Mutating a nanobody against a putative quinol monooxygenase

The target is a putative quinol monooxygenase from Halomonas, or possibly one domain of it: MIYVVATSIAKEGFQDLYRESLISLVTPTRKEKGCLLYDLHQDKENASHFIFYEIWDNQSSLDKHSISEHLLAHQERTKEWLVSNDIYILDRIA

The starting nanobody (VHH), numbered sequentially along its chain: EVQLVESGGGLVQAGGSLRLSCVASGITISTRNMAWYRQPPGNERDWVATIAGGATAYADSVKGRFTVSRDNAKNTLYLQMNSLEPEDTATYYCWDANSLIWGQGTLVTVSS

The two are predicted to dock like this:
């Protein structure tokens, strides 16, 4: 099992466009083989701050997600819309 | 501090080959989604290739000619470019999708 927390902060003026692009990832990603959880969150105190909680059955499934057509298209669309992006690949220890 | 430094560009004749390198510091590339982009003279940056773990993807224009790989021991990303065409002339950049950091670029010129 691979646990992922992915965070991003949208640039001023791009919050709504970025949110819609992130939402567009949810249904296609949940249909991918090995996707066990894919939930998008918006920070209650910072509307430009978005967080995914993800669980993948193995590393191979996560690797295939990373080159998926929907994710690559999202990255191309949004590459200039972000202040920051951070991805944490985690083991669950409790 | 993430830094990406490209090298290996130069002048090459059409049909030739070149290998680009991107040395990373401040990150461990084996855990990252890494990509190559290129910017032809007077144009926007275009996606070339992505490597994520053991998976790779390529733009249609370079499939079968270009290969992205990495050497984890040297923390270095590679782009092997074969059967080069004048249309491949561009500044090539490596990119870390996780941090959104770009390298400074390396120029490839393909003469006819």
């Amino acid at each position: 099992m691979i646990y992922v927390v992915a965070t991003s902060i949208a640039k001023e003026g791009f919050q709504d466009l970025y949110r819609e692009s992130l939402i567009s990832l949810v249904t296609p990603t949940r249909k991918e083989k090995g996707c066990l959880l894919y939930d998008l969150h918006q920070d209650k105190e910072n509307a430009s701050h978005f967080i995914f909680y993800e669980i993948w059955d193995n590393q191979s499934s996560l690797d295939k997600h990373s080159i998926s057509e929907h994710l690559l298209a999202h990255q191309e669309r949004t590459k200039e819309w972000l202040v920051s992006n951070d991805i944490y690949i985690l083991d669950r220890i409790a | 501090e993430v830094q990406l430094v490209e090298s290996g560009g130069g002048l090459v004749q059409a049909g030739g080959s070149l290998r680009l390198s991107c040395v990373a510091s401040g990150i461990t590339i084996s855990t990252r989604n890494m990509a190559w982009y290129r910017q032809p003279p007077g144009n926007e940056r275009d996606w070339v290739a992505t490597i994520a773990g053991g998976a790779t993807a390529y733009a249609d224009s370079v499939k079968g000619r270009f290969t992205v790989s990495r050497d984890n021991a040297k923390n270095t990303l590679y782009l092997q470019m074969n059967s080069l065409e004048p249309e491949d002339t561009a500044t090539y950049y490596c990119w870390d999708a996780n941090s959104l950091i770009w390298g400074q670029g390396t120029l490839v010129t393909v003469s006819s």

Every structure and outcome here is a computational prediction of the interface, and none comes from the bench.

Candidate 1. The G54I/N98P variant is built from the starting design, our first baseline, and is predicted to be a far weaker binder. In the baseline, CDR2's Gly54 only grazes the target's Asp63, while CDR3's Asn98 lies against Ile87 and hydrogen bonds through its backbone to Asn85, both on a target strand. The variant has no reliable docked position, so there are no new contacts to read. Proline has no backbone NH and restricts the loop, and isoleucine cannot take every conformation open to glycine, so either could be responsible.

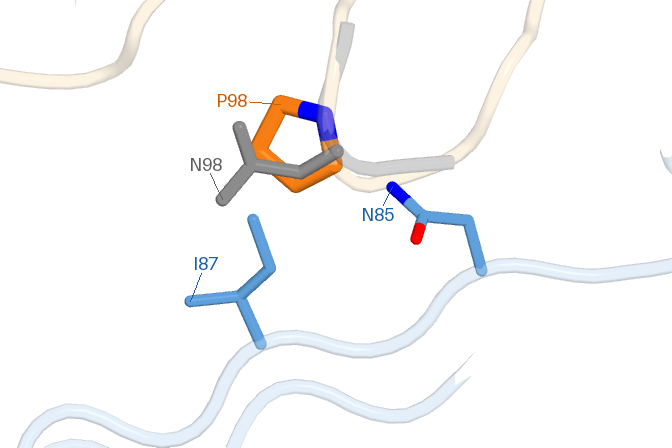
N98P near the target's Asn85 and Ile87, with the old side chain in gray, the new one in orange and target residues in blue. These views use one predicted model apiece and draw its polar contacts as dashes; some don't hold up in repeat predictions, and the text doesn't count them.

Candidate 2. The model estimates that A57S sharply diminishes binding. Ala57, in CDR2, rests its methyl group on Ile67 in a helical part of the target, and with serine there the nanobody can no longer be placed with any certainty. A hydroxyl beside a hydrocarbon side chain may give up water without finding a partner, though that is a tentative explanation for so large an effect.

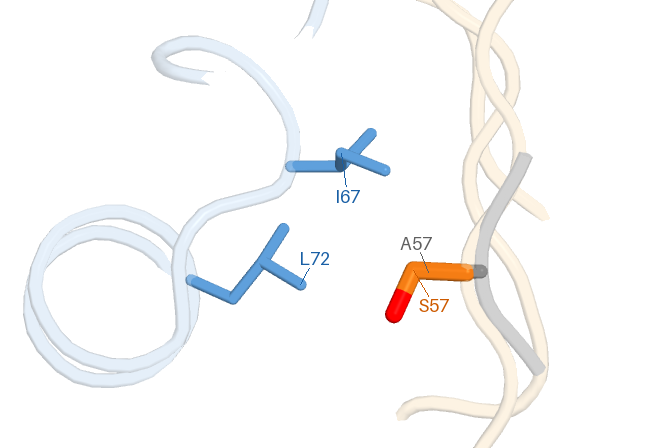
A57S with the target's Ile67 and Leu72.

Candidate 3. For the A55G variant, the modelled interface binds far worse. Ala55, also in CDR2, sits against the target's Asp63 and Ile67, one helical turn apart. Glycine takes away the methyl group and makes the loop more flexible, and again no convincing complex emerges. I infer that this small side chain helps seat CDR2 on the helix. The starting design remains the baseline.

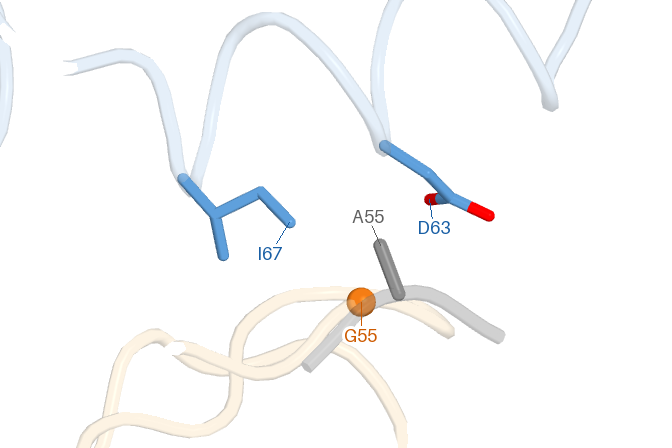
A55G with the target's Asp63 and Ile67.

Candidate 4. Should the binder carry G54D/N98Y, its affinity for the target is expected to rise. Asp54 makes no consistent contact, where glycine had brushed the target's Asp63. Tyr98 does what asparagine did, keeping the backbone hydrogen bond to Asn85 and the contact with Ile87. An aromatic ring offers isoleucine a broader nonpolar surface than an amide does, which makes Tyr98 the more plausible source of the gain, but the two mutations are not separated. Both go forward as the new baseline.

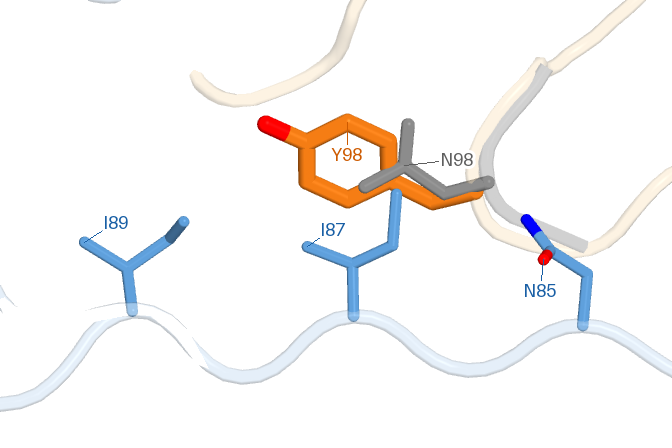
N98Y with the target's Asn85, Ile87 and Ile89.

Candidate 5. N33I, made on that baseline, gives a weaker binder in the prediction. Asn33, in CDR1, hydrogen bonds to the target's Ser66, whereas isoleucine merely leans on it. An unfavorable approach between the binder's Asp46 and the target's Glu76, both negatively charged, also disappears, but the net result is still a loss. The site seems to prefer a side chain that can hydrogen bond.

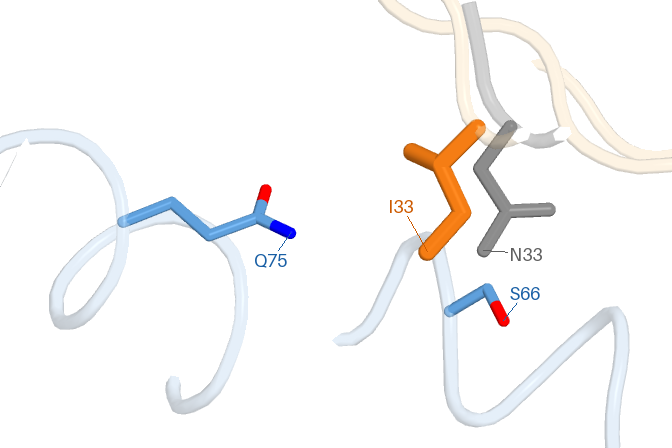
N33I with the target's Ser66 and Gln75.

Candidate 6. By the model's estimate, T50V/A57G greatly reduces binding. In the baseline, CDR2's Thr50 lies at the edge of contact with the target's Ser66, Ile67 and Leu72, and Ala57 sits on Ile67. The variant finds no dependable binding mode. Valine keeps threonine's shape but lacks its hydroxyl, and glycine removes the methyl at 57. Together with A57S, this hints that alanine suits that position, although Val50 may share the blame.

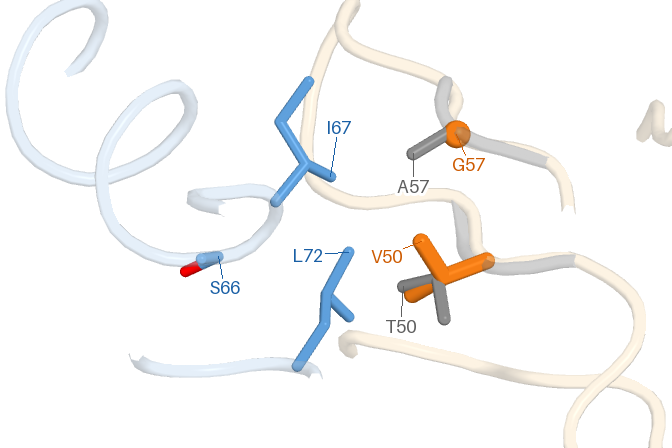
T50V/A57G laid onto the earlier design's pose, with the target's Ser66, Ile67 and Leu72.

Candidate 7. With Y98L, the interface is computed to bind worse. Leucine still reaches the target's Ile87 and also touches Asp86, but the backbone hydrogen bond that Tyr98 made to Asn85 is gone. This single mutation tells us that a hydrophobic side chain alone does not match tyrosine here. The flat ring may cover the strand better, or hold the CDR3 backbone in a more suitable position.

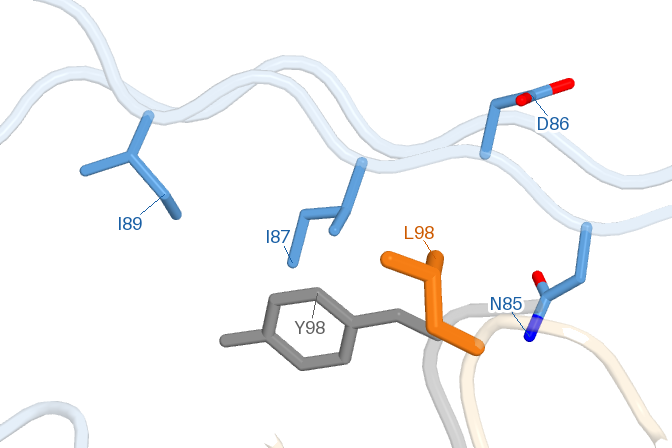
Y98L with the target's Asn85, Asp86, Ile87 and Ile89.

Candidate 8. If the binder takes N33Q, its predicted affinity rises substantially. Asparagine had reached only the target's Ser66. Glutamine, one methylene longer, nestles against Ser66, hydrogen bonds to its backbone and also hydrogen bonds to Gln75. Elsewhere, the binder's Ala52 comes to rest on Asp63, and its Asp46 is no longer close to Glu76. Isoleucine relieved that same repulsion and still lost ground, so the likelier cause is an amide with enough reach to bridge Ser66 and Gln75. Gln33 joins Asp54 and Tyr98 in the baseline.

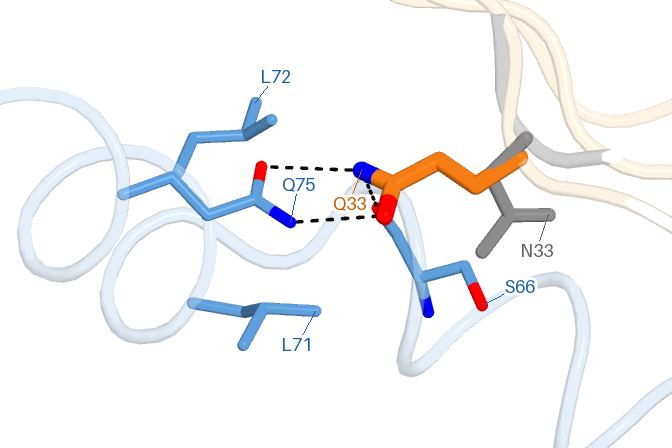
N33Q with the target's Ser66, Leu71, Leu72 and Gln75.

Candidate 9. The D54S variant of this baseline is predicted to be neither appreciably stronger nor weaker. Aspartate and serine both just skim the target's Asp63. Removing a negative charge near another might have helped, but position 54 appears too peripheral for that to matter. This fits the idea that Tyr98 supplied the gain in candidate 4, without proving it. Asp54 stays.

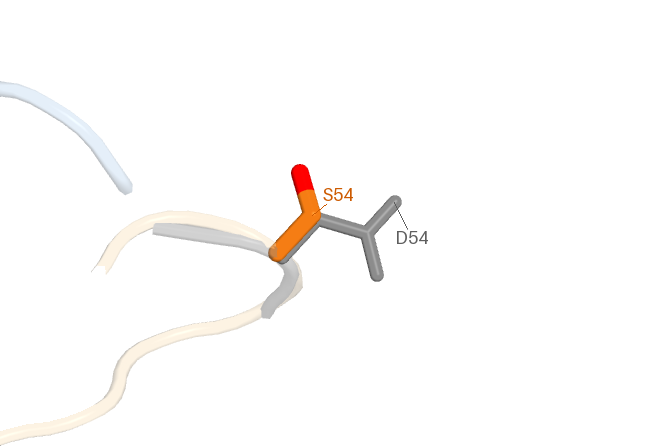
D54S, with no target residue near enough to be drawn.

Candidate 10. The calculation has A97L/Y98R cutting binding severely. In CDR3, Leu97 keeps alanine's backbone hydrogen bond to the target's Asn85 and adds contact with Gln75. Arg98 lies on Ile87, as tyrosine did, and hydrogen bonds to its backbone. The framework's Tyr37 also picks up the target's Lys79. Against these gains, Ala52 leaves Asp63 and the Asp46 repulsion with Glu76 returns, suggesting that the whole nanobody shifts. Putting a flexible, charged side chain over Ile87 may be costly, but I cannot divide the loss between the mutations.

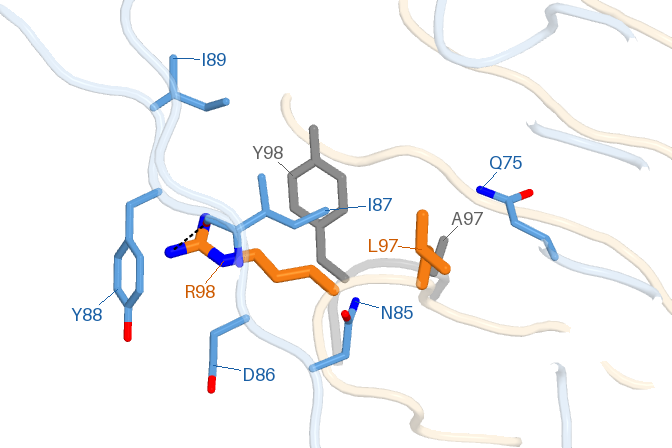
A97L/Y98R with the target's Gln75 and its strand from Asn85 to Ile89.

Candidate 11. For G53A/S99G, the predicted interface binds much worse. Position 53 in CDR2 is only in glancing contact with the target's Asp63, before and after, and the same holds for position 99 in CDR3 with Asn85. Tyr98 even regains a backbone hydrogen bond to Asn85 that the current baseline lacks. The contacts do not explain the result. Removing one glycine and introducing another could alter the shape or mobility of either loop.

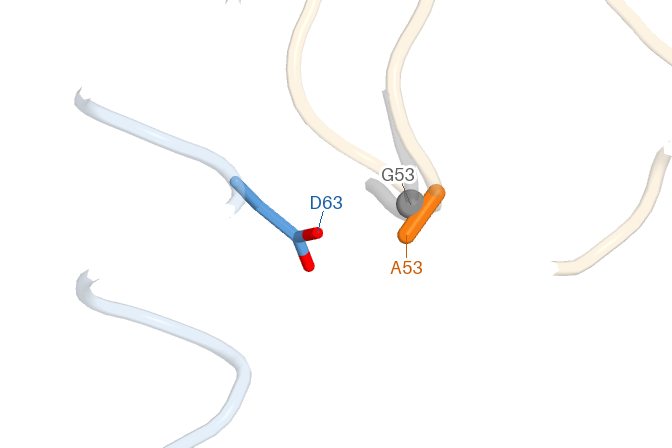
G53A with the target's Asp63.

Candidate 12. Give the binder A55P/Y98E, and its affinity is expected to fall steeply. Pro55 retains alanine's contacts with the target's Asp63 and Ile67, and Glu98 stays on Ile87 while making a backbone hydrogen bond to Asn85. The rest changes as in candidate 10: Tyr37 meets Lys79, Ala52 loses Asp63, and Asp46 approaches Glu76. A carboxylate is a poor partner for isoleucine, and proline may distort CDR2, so both mutations are suspect.

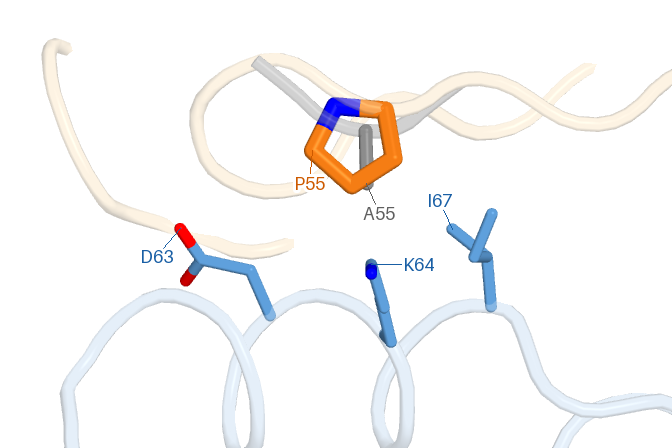
A55P with the target's Asp63, Lys64 and Ile67.

Candidate 13. Y98D/S99T, built from the same baseline, is modelled as a far weaker binder. Asp98 still touches the target's Ile87, and Thr99 is as marginal to Asn85 as serine was, so the pattern of contacts offers no explanation. The chemistry does change, from a broad ring to a short charged group. Arginine, glutamate and aspartate at 98 have now all accompanied large losses, which argues against either charge there, though each came with a second mutation.

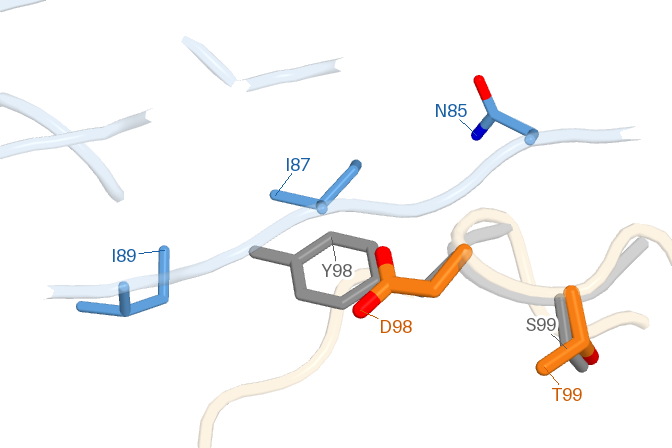
Y98D/S99T with the target's Asn85, Ile87 and Ile89.

Candidate 14. The model estimates that T50N/D54N markedly weakens binding. In this baseline Thr50 sits against the target's Leu72, and asparagine keeps that contact, while position 54 remains at the fringe of Asp63. Nearby, the binder's Ala57 comes off Ile67. Since serine was tolerated at 54, I lean toward Asn50 as the cause, an amide being a poorer neighbor for leucine than threonine with its methyl group. Neither mutation is tested alone, however.

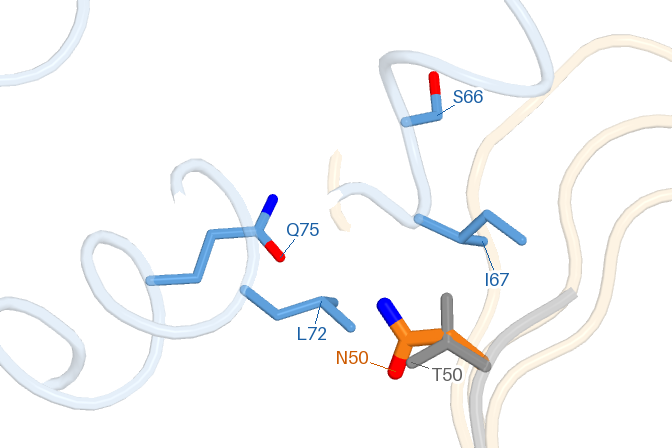
T50N with the target's Ser66, Ile67, Leu72 and Gln75.

Candidate 15. For the A97Y variant, the interface is predicted to bind better. Ala97 offered just a backbone hydrogen bond to the target's Asn85. Tyrosine keeps it, lays its ring against Gln75 and hydrogen bonds to Thr78, tying CDR3 to the helix as well as the strand. The framework's Tyr37 gains a hydrogen bond to Glu76 and contact with Lys79, while Ala57 loses Ile67. Leucine at 97 also reached Gln75 but could not hydrogen bond to Thr78, so a long ring with a polar tip appears well matched to the site. Tyr97 is added to the baseline.

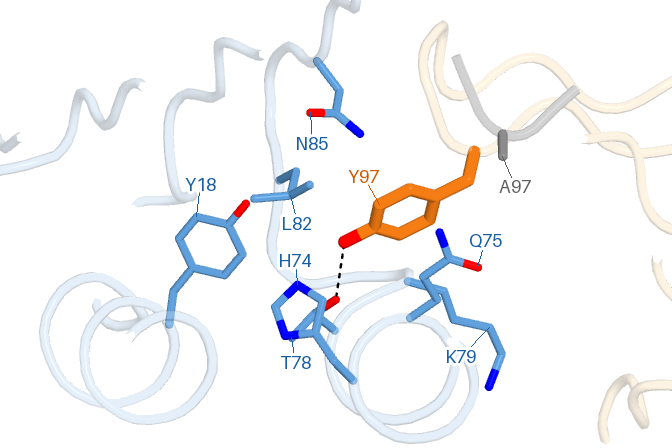
A97Y with the target's Tyr18, His74, Gln75, Thr78, Lys79, Leu82 and Asn85.

Candidate 16. Should this new baseline carry D54S, its predicted affinity holds about steady. As before, both side chains make only passing contact with the target's Asp63. The same result in a second background supports the view that the charge at 54 contributes little, and Asp54 is retained.

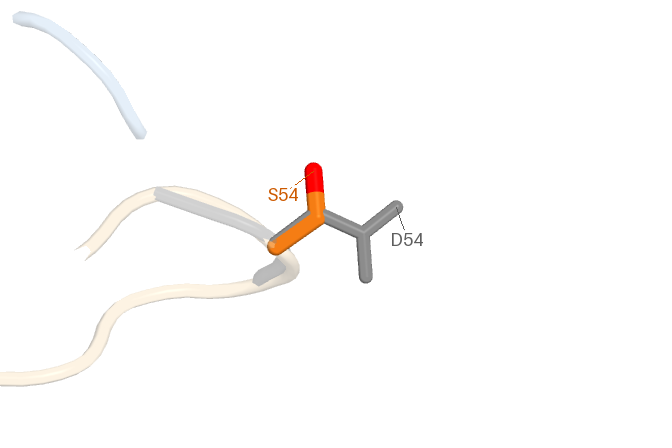
D54S, shown without target residues because none lies close enough.

Candidate 17. The T56W/L100F variant is, by prediction, a weaker binder than the baseline. In CDR2, Trp56 hardly engages the target's Ile67, just like threonine. In CDR3, Leu100 had fitted along Leu82, Val83, Ser84 and Asn85, and phenylalanine keeps these except Val83. The binder gains a backbone hydrogen bond between Arg45 and the target's Lys79, along with contacts from Ala57 to Ile67 and from Tyr97 to Ile87. But Tyr97 loses its hydrogen bond to Thr78, and Tyr37 loses both Glu76 and Lys79. The added bulk at one or both positions probably shifts the nanobody, undoing much of what came with Tyr97.

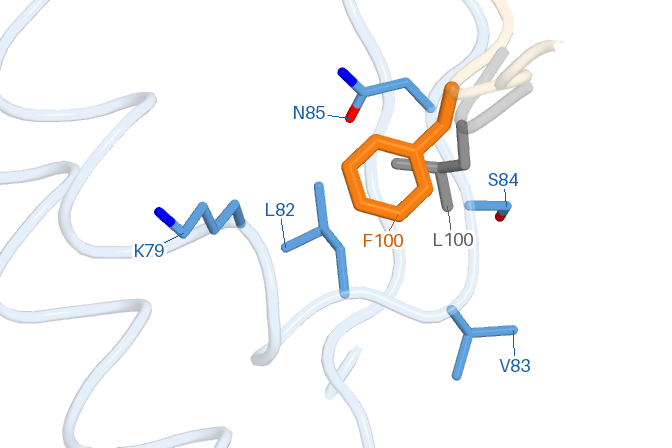
L100F with the target's Lys79, Leu82, Val83, Ser84 and Asn85.

The best design overall is candidate 15, which carries N33Q/G54D/A97Y/N98Y. It has a confidently modelled interface and is predicted to bind far better than the starting nanobody.

Its sequence: EVQLVESGGGLVQAGGSLRLSCVASGITISTRQMAWYRQPPGNERDWVATIAGDATAYADSVKGRFTVSRDNAKNTLYLQMNSLEPEDTATYYCWDYYSLIWGQGTLVTVSS

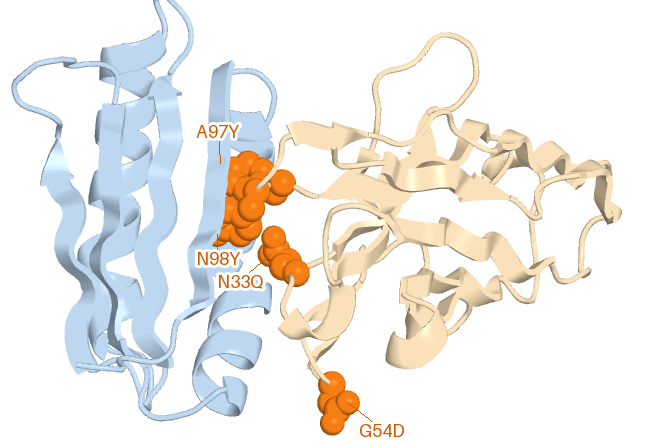
The whole final complex, with the target in pale blue, the binder in pale orange and the side chains that differ from the start as orange spheres.

Against this target, the predictions favor a binder that spans the helical surface from Asp63 to Lys79 and the neighboring stretch from Leu82 to Ile87. The polar helix residues call for hydrogen bonding side chains with reach: glutamine at binder position 33 for Ser66 and Gln75, tyrosine at 97 for Gln75 and Thr78, and Tyr37 for Glu76 and Lys79. The target's Leu72 is covered by the binder's Trp47 and Thr50, while Asp63 takes the small Ala52 and Ala55, the latter also meeting Ile67. Along the strand, the favored arrangement has backbone hydrogen bonds from binder position 97 to Asn85 and from 98 to Asp86, a tyrosine at 98 over Ile87, and Leu100 along Leu82 to Asn85. Position 54 takes aspartate or serine about equally well.

The single mutations argue against isoleucine at 33, glycine at 55, leucine at 98 and serine at 57, although the final design no longer has the Ala57 contact with Ile67. The paired mutations add less certain warnings against charge or proline at 98, proline at 55, replacing Thr50, Gly53 or Ser99, and extra bulk at 56 or 100. New contacts alone do not ensure better predicted binding, so each has to be weighed against its chemistry and what it displaces elsewhere.